# Side-chain preferences of a minibinder against a DUF1905 domain-containing protein

Target sequence: MSKYEFDARIIKHEGLDAGYIEFPYVVEKEFGKKGQVKVKAFFDGLLYRGSLVKMGHDCHIIGLTKEICKKIGKNSGDIVHVIIEEDLEERTIEIPAELLERLSADGTAMELFEKLSYTHKKEYVQWIMSAKKEKTRIQQIEKAVEMIKNRRKEP

Starting binder sequence: GNKEIQEAKQKAMDKQDEIKNLQDELTDKAENKGKKPTKKQMKKLDKLLDELDSLVMRYIALLEENGKPMDALKKIKSVAFILLITRMELMDLQ

Here is the predicted structure of the unmutated complex.
């Protein structure tokens, strides 16, 4: 889990009593995503759960509301100390329908799959979806079910 | 082409209108009926904002590919920022 610590100037958006800061790292390189990244942000130690977004800017940004600025005693133009971490609590995994059907047909397999961590579930799903041909994907689903029944945490 | 660029612009603008309408509804309920936004409503708003970000990125890519001026983005970026700040203000009401 990556932690990013830096100082940033609060930039005023014209027409609003609010500001933003620029994230000085390339989000695609750091998180493997091009769009929004859910984060925990600490502004001078004040925790805020928000998002890194691009919204037409050259880099990702995160907004600071009037209330955040008031609590930290700062305004646009001031330097704020920023710590950002990815917020992993809001992750979910979409299970392919055929895998779900096979797991559901064997209650033990479904129960064991549900006990896997997010990471291990993701590894199984990604392995299955890497197959380009349907026949191969079905074979990998059958293998995954057997591996899970044998309490194997990864493919 | 130019038709694809205008379609991408319109999709971003339509998404902005969709987000604004939801935010106006949530703000009205909070101010006039004492009903704070729920966690489910905020998740829906976040999903729509993620879709807007993707649509804006698509529009930018088309402008760049066709050598078009980026000042066409000014209004879309300003509205997008307003929507982002409003979402954050709604979050503070929870």
């Amino acid at each position: 889990m990556s932690k990013y610590e830096f100082d940033a100037r609060i930039i005023k958006h014209e027409g609003l009593d609010a500001g933003y800061i620029e994230f000085p790292y390339v989000v695609e390189k750091e998180f493997g995503k091009k769009g929004q990244v859910k984060v925990k942000a600490f502004f001078d130690g004040l925790l805020y759960r928000g998002s890194l977004v691009k919204m037409g800017h050259d880099c990702h940004i995160i907004g600071l509301t009037k209330e955040i600025c008031k609590k930290i005693g700062k305004n646009s133009g001031d330097i704020v100390h920023v710590i950002i971490e990815e917020d992993l609590e809001e992750r979910t995994i979409e299970i392919p329908a055929e895998l779900l059907e096979r797991l559901s047909a064997d209650g033990t397999a479904m129960e064991l799959f549900e006990k896997l961590s997010y990471t291990h579930k993701k590894e199984y799903v990604q392995w299955i979806m890497s197959a380009k041909k349907e026949k191969t994907r079905i074979q990998q689903i059958e293998k995954a079910v057997e591996m899970i029944k044998n309490r194997r945490k990864e493919p | 082409g130019n038709k694809e660029i205008q379609e991408a612009k319109q999709k971003a603008m339509d998404k902005q209108d969709e987000i604004k309408n939801l935010q106006d509804e949530l703000t009205d309920k909070a101010e006039n009926k004492g009903k704070k936004p729920t966690k489910k409503q905020m998740k829906k708003l976040d999903k729509l904002l993620d879709e807007l970000d993707s649509l804006v990125m698509r529009y930018i890519a088309l402008l760049e590919e066709n050598g078009k001026p980026m000042d066409a983005l000014k209004k879309i970026k300003s509205v997008a920022f307003i929507l982002l700040i409003t979402r954050m203000e709604l979050m503070d009401l929870q």

The site on the target, a DUF1905 domain-containing protein, consisted mainly of β-strands and their adjoining loops. The 94-residue binder met it with two helices. Helix 2 lay along target Q36, K38, M55 and G56, while helix 3 crossed strand residues such as A18, Y20, V53 and G63 and reached the target loop bearing H13 and L16.

All structures and binding outcomes described here were predicted computationally, and none came from an assay. Each trial mutated the incumbent, meaning the best design so far, and was compared with it.

## 1. R87E/D92N

The R87E/D92N variant's predicted engagement with the target intensified greatly. Both original helix 3 residues had only grazed the surface. Binder E87 now formed a salt bridge with target K38, while binder N92 rested against target Y48 and R49 and hydrogen-bonded to the R49 backbone. An acid plausibly suited the nearby lysine better than an arginine did, although this trial did not separate the mutations. The variant became the incumbent.

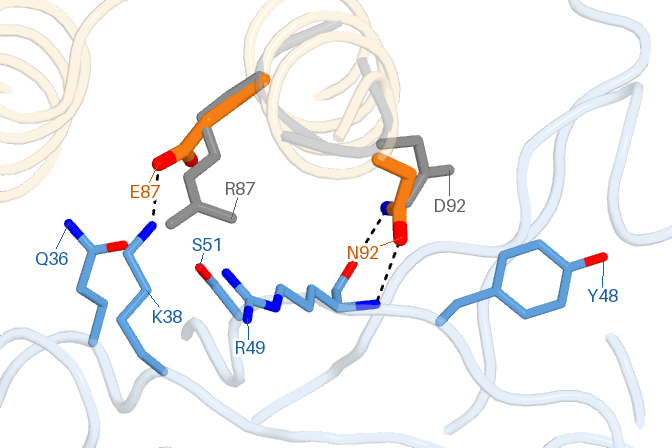
R87E/D92N near target K38, Y48 and R49, with the old binder laid onto the new pose, old side chains in gray, new ones in orange and target residues in blue. Throughout, dashed lines are the polar contacts of just the one model drawn; the text counts only contacts that most of the models share.

## 2. K39R/E87R

The K39R/E87R form was predicted to grip the target less tightly. On helix 2, K39 had lacked a stable partner, whereas R39 hydrogen-bonded to target T92 and the backbone of target E89. Restoring binder R87, however, replaced the salt bridge to target K38 with a pair of like charges. That repulsion may have outweighed the new bonds.

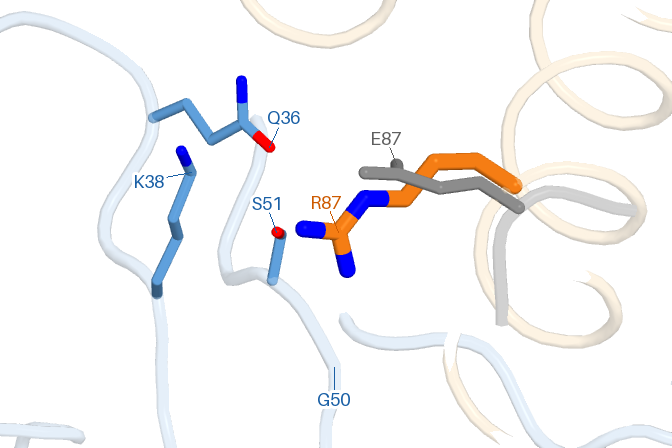
E87R beside target Q36, K38, G50 and S51.

## 3. N92W

The N92W change seemed to hurt predicted binding severely. Binder N92 had combined packing against target Y48 and R49 with a backbone hydrogen bond. The variant could not be placed reliably on the target, so it remained conjecture that the indole was too large for this position.

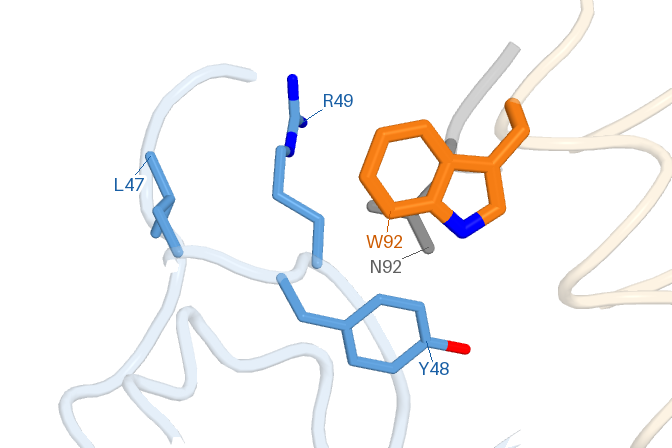
N92W with target L47, Y48 and R49.

## 4. L84A/M91S

The L84A/M91S variant's modelled engagement faded sharply. On helix 3, L84 had touched target V53 and M55, but alanine reached only V53. Binder M91 had covered target K38, R49 and G50, whereas serine merely brushed K38. The shorter side chains probably buried less nonpolar surface, though neither could be blamed individually.

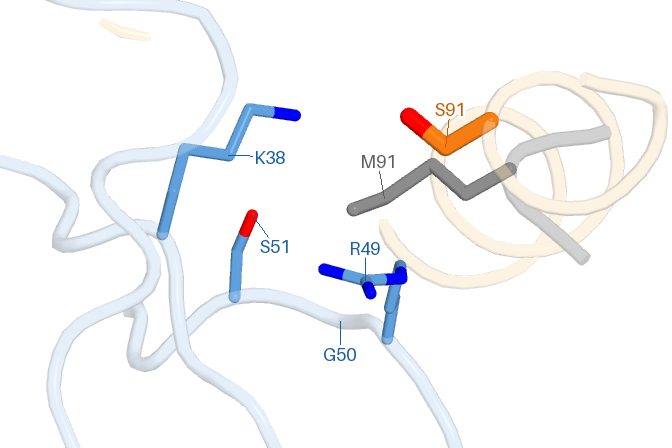
M91S beside target K38, R49, G50 and S51.

## 5. D53E

The D53E form was expected to grip about as tightly as the incumbent and was not retained. On helix 2, D53 had hydrogen-bonded to the backbone of target M55. The longer glutamate bonded to the target K54 backbone instead while still touching M55, apparently an even exchange.

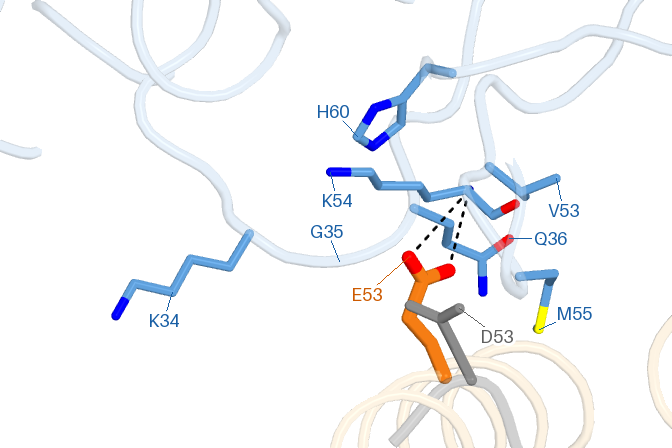
D53E near target V53, K54 and M55.

## 6. F81R/M88R

The F81R/M88R change appeared to do great harm to computed binding. On helix 3, F81 had nestled among target H13, L16, A18, G19 and Y20, and binder M88 had lain against target G50, G63, T65 and I68. No dependable pose emerged for the variant. These largely uncharged patches presumably offered little compensation for stripping water from arginine.

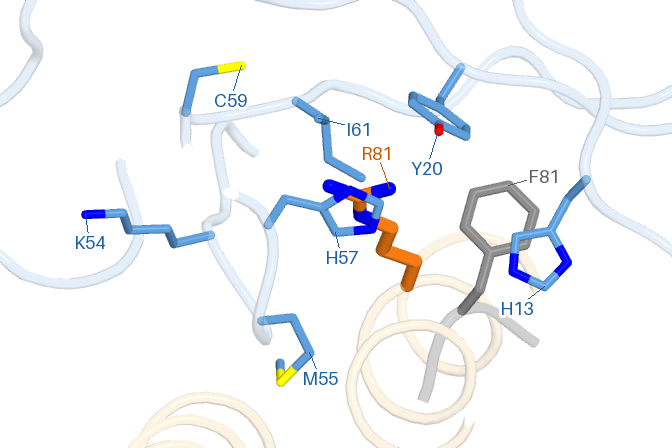
F81R near target H13, Y20 and I61, with the variant laid onto the earlier design's pose.

## 7. E87Y

The E87Y variant's predicted engagement faded. The salt bridge to target K38 disappeared, and the tyrosine only skimmed target Q36, K38 and S51. This single mutation supported the inference from the arginine variants that binder position 87 benefited from a charge complementary to the lysine.

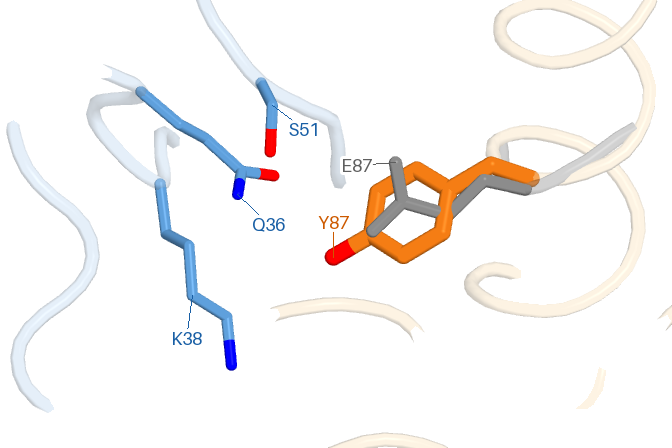
E87Y with target Q36, K38 and S51.

## 8. K39Y/S78K

The K39Y/S78K form was predicted to grip more tightly and became the incumbent. Binder Y39 leaned against target E90, where the lysine had made no lasting contact. On helix 3, S78 had scarcely reached target H13, but the longer lysine met target L16. Either mutation, or both, may have helped by extending the contact surface.

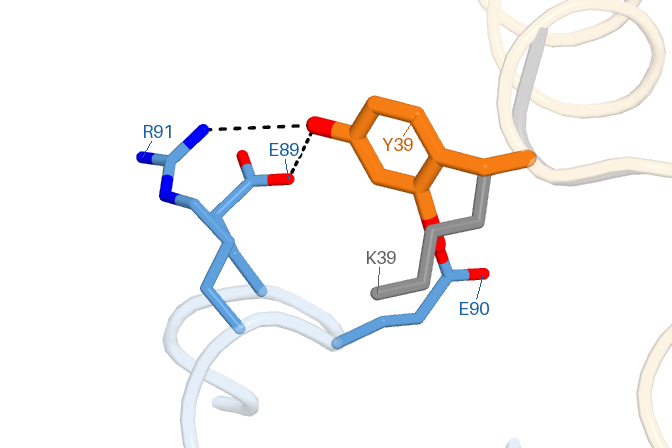
K39Y near target E89, E90 and R91, with the old binder laid onto the new pose.

## 9. D53L

The D53L change seemed to hurt modelled binding badly. Leucine could not reproduce the hydrogen bond to the target M55 backbone and touched target Q36 instead. Neighbouring contacts shifted, with binder L52 losing M55 and binder D50 gaining a salt bridge to target K38. Since glutamate had been tolerated, position 53 probably needed a hydrogen-bond acceptor for the loop backbone.

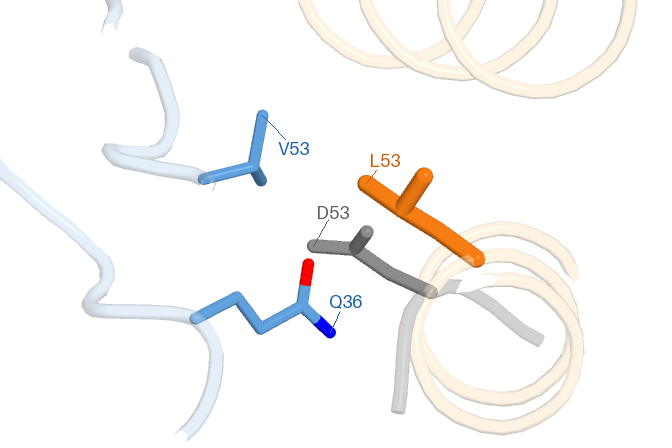
D53L near target Q36 and V53, with the old binder laid onto the new pose.

## 10. Y39K/F81T

The Y39K/F81T variant's computed engagement weakened. Binder residue 39 still touched target E90 as a lysine. Binder T81 kept target Y20 and hydrogen-bonded to target H57, but gave up the ring's contacts with H13, L16, A18 and G19. Lost aromatic packing was a plausible cause, although the reversion at position 39 could have contributed.

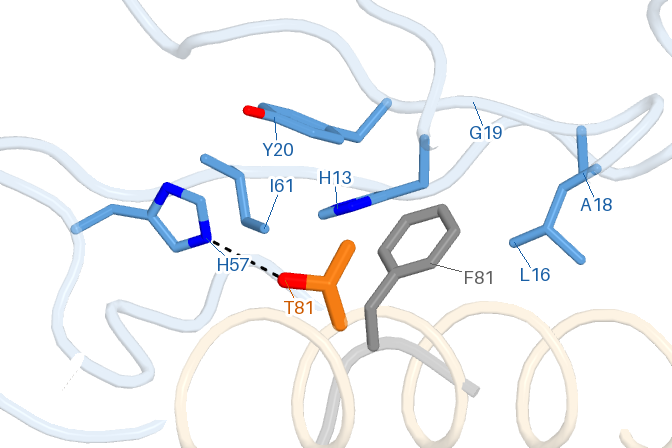
F81T among target H13, L16, Y20 and H57.

## 11. A80V/I85H

The A80V/I85H form was expected to grip far less tightly. On helix 3, valine preserved alanine's contact with target M55. Binder I85 had rested on target A18, G63 and T65; histidine traded G63 for H13 and hydrogen-bonded to the target backbone at G19 and L64. Meanwhile, binder K78 and F81 both lost target L16. Burial of a polar ring or crowding by valine might have cost more than the new bonds returned.

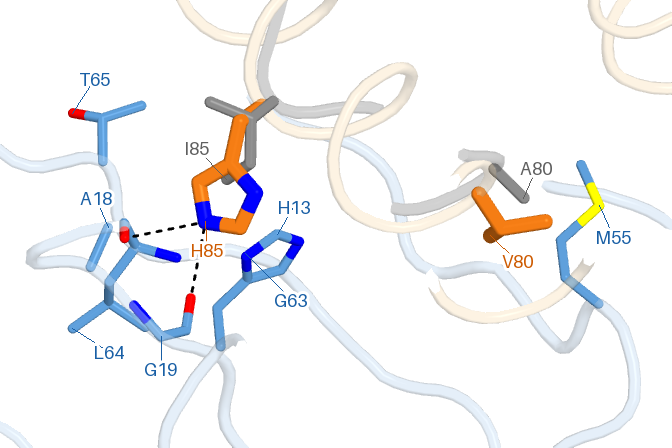
A80V/I85H with target A18, G19, M55, L64 and T65.

## 12. M88H/N92Q

The M88H/N92Q change appeared to hurt predicted binding. Binder H88 gained target Y48 and a hydrogen bond to the target S51 backbone, but lacked methionine's contacts with T65 and I68. Binder Q92 kept the backbone bond to target R49 while no longer packing against that residue. Flexible methionine or shorter asparagine may simply have fitted better.

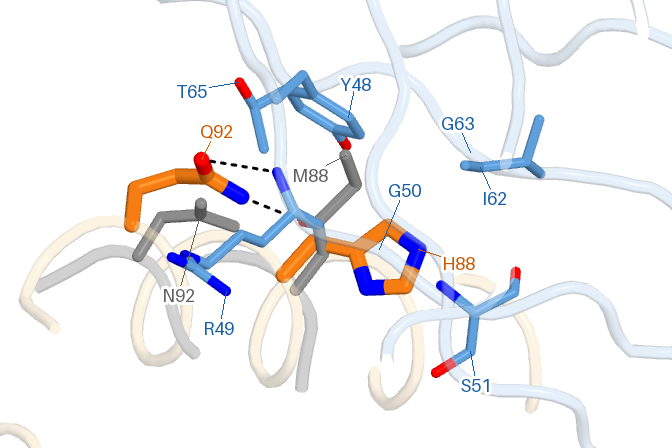
M88H/N92Q near target Y48, R49, S51 and T65.

## 13. L84D

The L84D variant's modelled engagement fell steeply. Both side chains touched target V53, and only the contact between binder M88 and target G63 was lost, so the contacts alone did not explain the size of the effect. A likely cause was the cost of desolvating a carboxylate against valine.

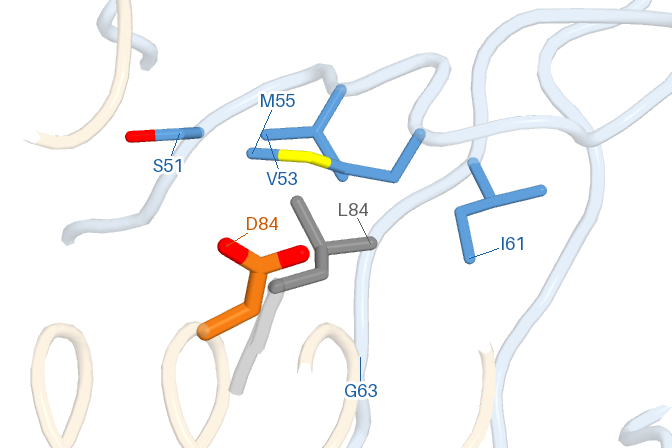
L84D among target V53, M55, I61 and G63.

## 14. A80M/M91Y

The A80M/M91Y form was predicted to grip much less tightly. Binder M80 still met target M55, but binder L52 no longer did. Binder Y91 retained target K38 and R49 while losing G50. The larger residues may have crowded a close fit, though their effects were not separated.

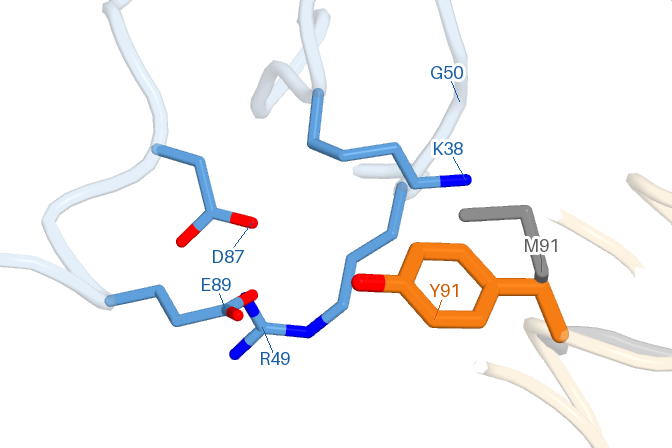
M91Y near target K38, R49 and G50, with the old binder laid onto the new pose.

## 15. F81P/E87D

The F81P/E87D change seemed to damage computed binding heavily, and no trustworthy pose was available to show why. Proline removed the ring that had faced target L16 and Y20 and could have distorted helix 3. Aspartate kept the negative charge but might have been too short to reach target K38.

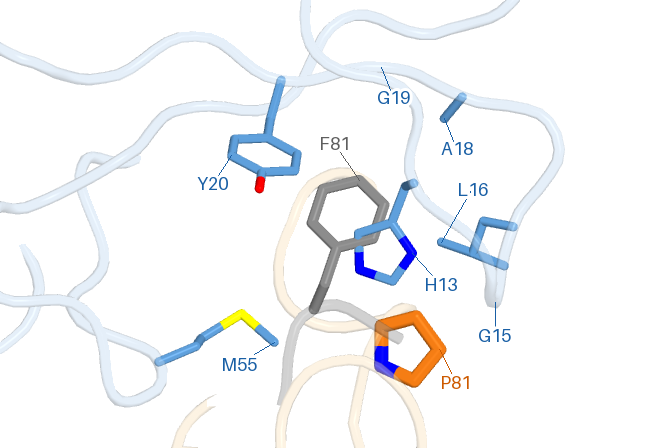
F81P with target H13, L16, A18 and Y20.

## 16. I60K

The I60K variant's predicted engagement intensified, and it became the incumbent. On helix 2, lysine preserved isoleucine's contact with target G56 and added a salt bridge to target D58. Binder D53 also gained a hydrogen bond to the target K54 backbone, and binder M57 settled against target K54 and G56. Lysine probably suited this loop by combining an aliphatic stem with a complementary charge.

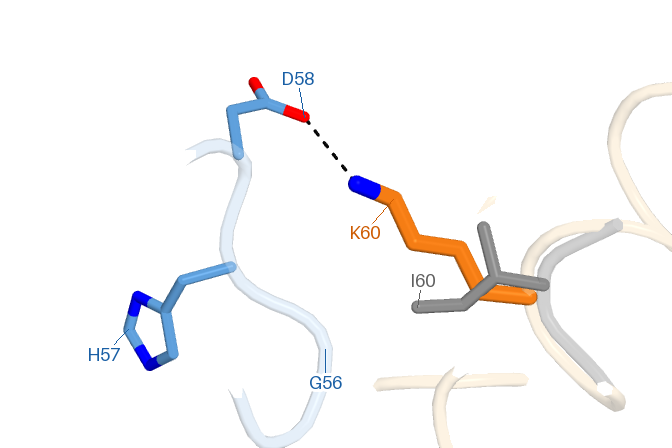
I60K near target G56, H57 and D58, with the old binder laid onto the new pose.

## The best design and the target's preferences

The best design carried K39Y/I60K/S78K/R87E/D92N and was predicted to bind far better than the starting design.

Final binder sequence: GNKEIQEAKQKAMDKQDEIKNLQDELTDKAENKGKKPTYKQMKKLDKLLDELDSLVMRYKALLEENGKPMDALKKIKKVAFILLITEMELMNLQ

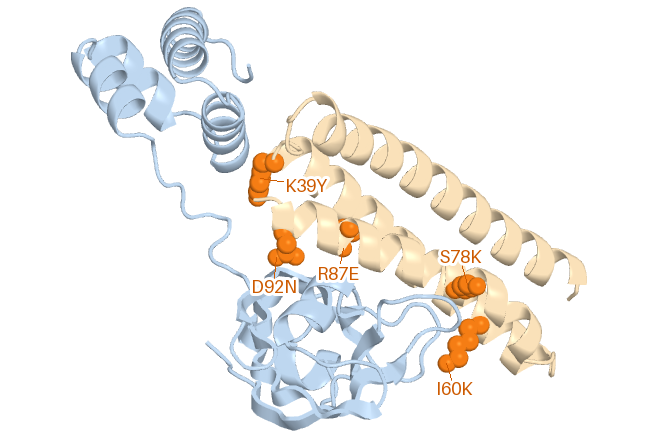
The whole final complex, with the target in pale blue, the binder in pale orange and side chains that differ from the start as orange spheres.

The predictions favored a nonpolar core on binder helix 3: an aromatic F81 against the target stretch from H13 to Y20, aliphatic L84 and I85 over target V53 and A18, and flexible M88 and M91 over target G63 and G50. A small residue at binder position 80, facing target M55, also appeared preferable. Only position 84 was tested alone, so the other core preferences rested on paired mutations.

Around this core, they favored polar side chains matched to specific partners. These were binder E87 for target K38, binder K60 for target D58, either acid at binder position 53 for the target K54–M55 backbone, and the small amide of binder N92 for the target R49 backbone. Binder Y39 and K78 were favored as a pair, although their partners varied: in the final complex, the tyrosine met target Y118 and K122 and the lysine met target H13.

The predictions argued against charge, proline or markedly shorter side chains in the core, extra bulk at binder positions 80, 91 and 92, and removal of the acids at 53 and 87. Variants that exchanged nonpolar core residues for polar ones consistently ranked lower, even when they formed new hydrogen bonds.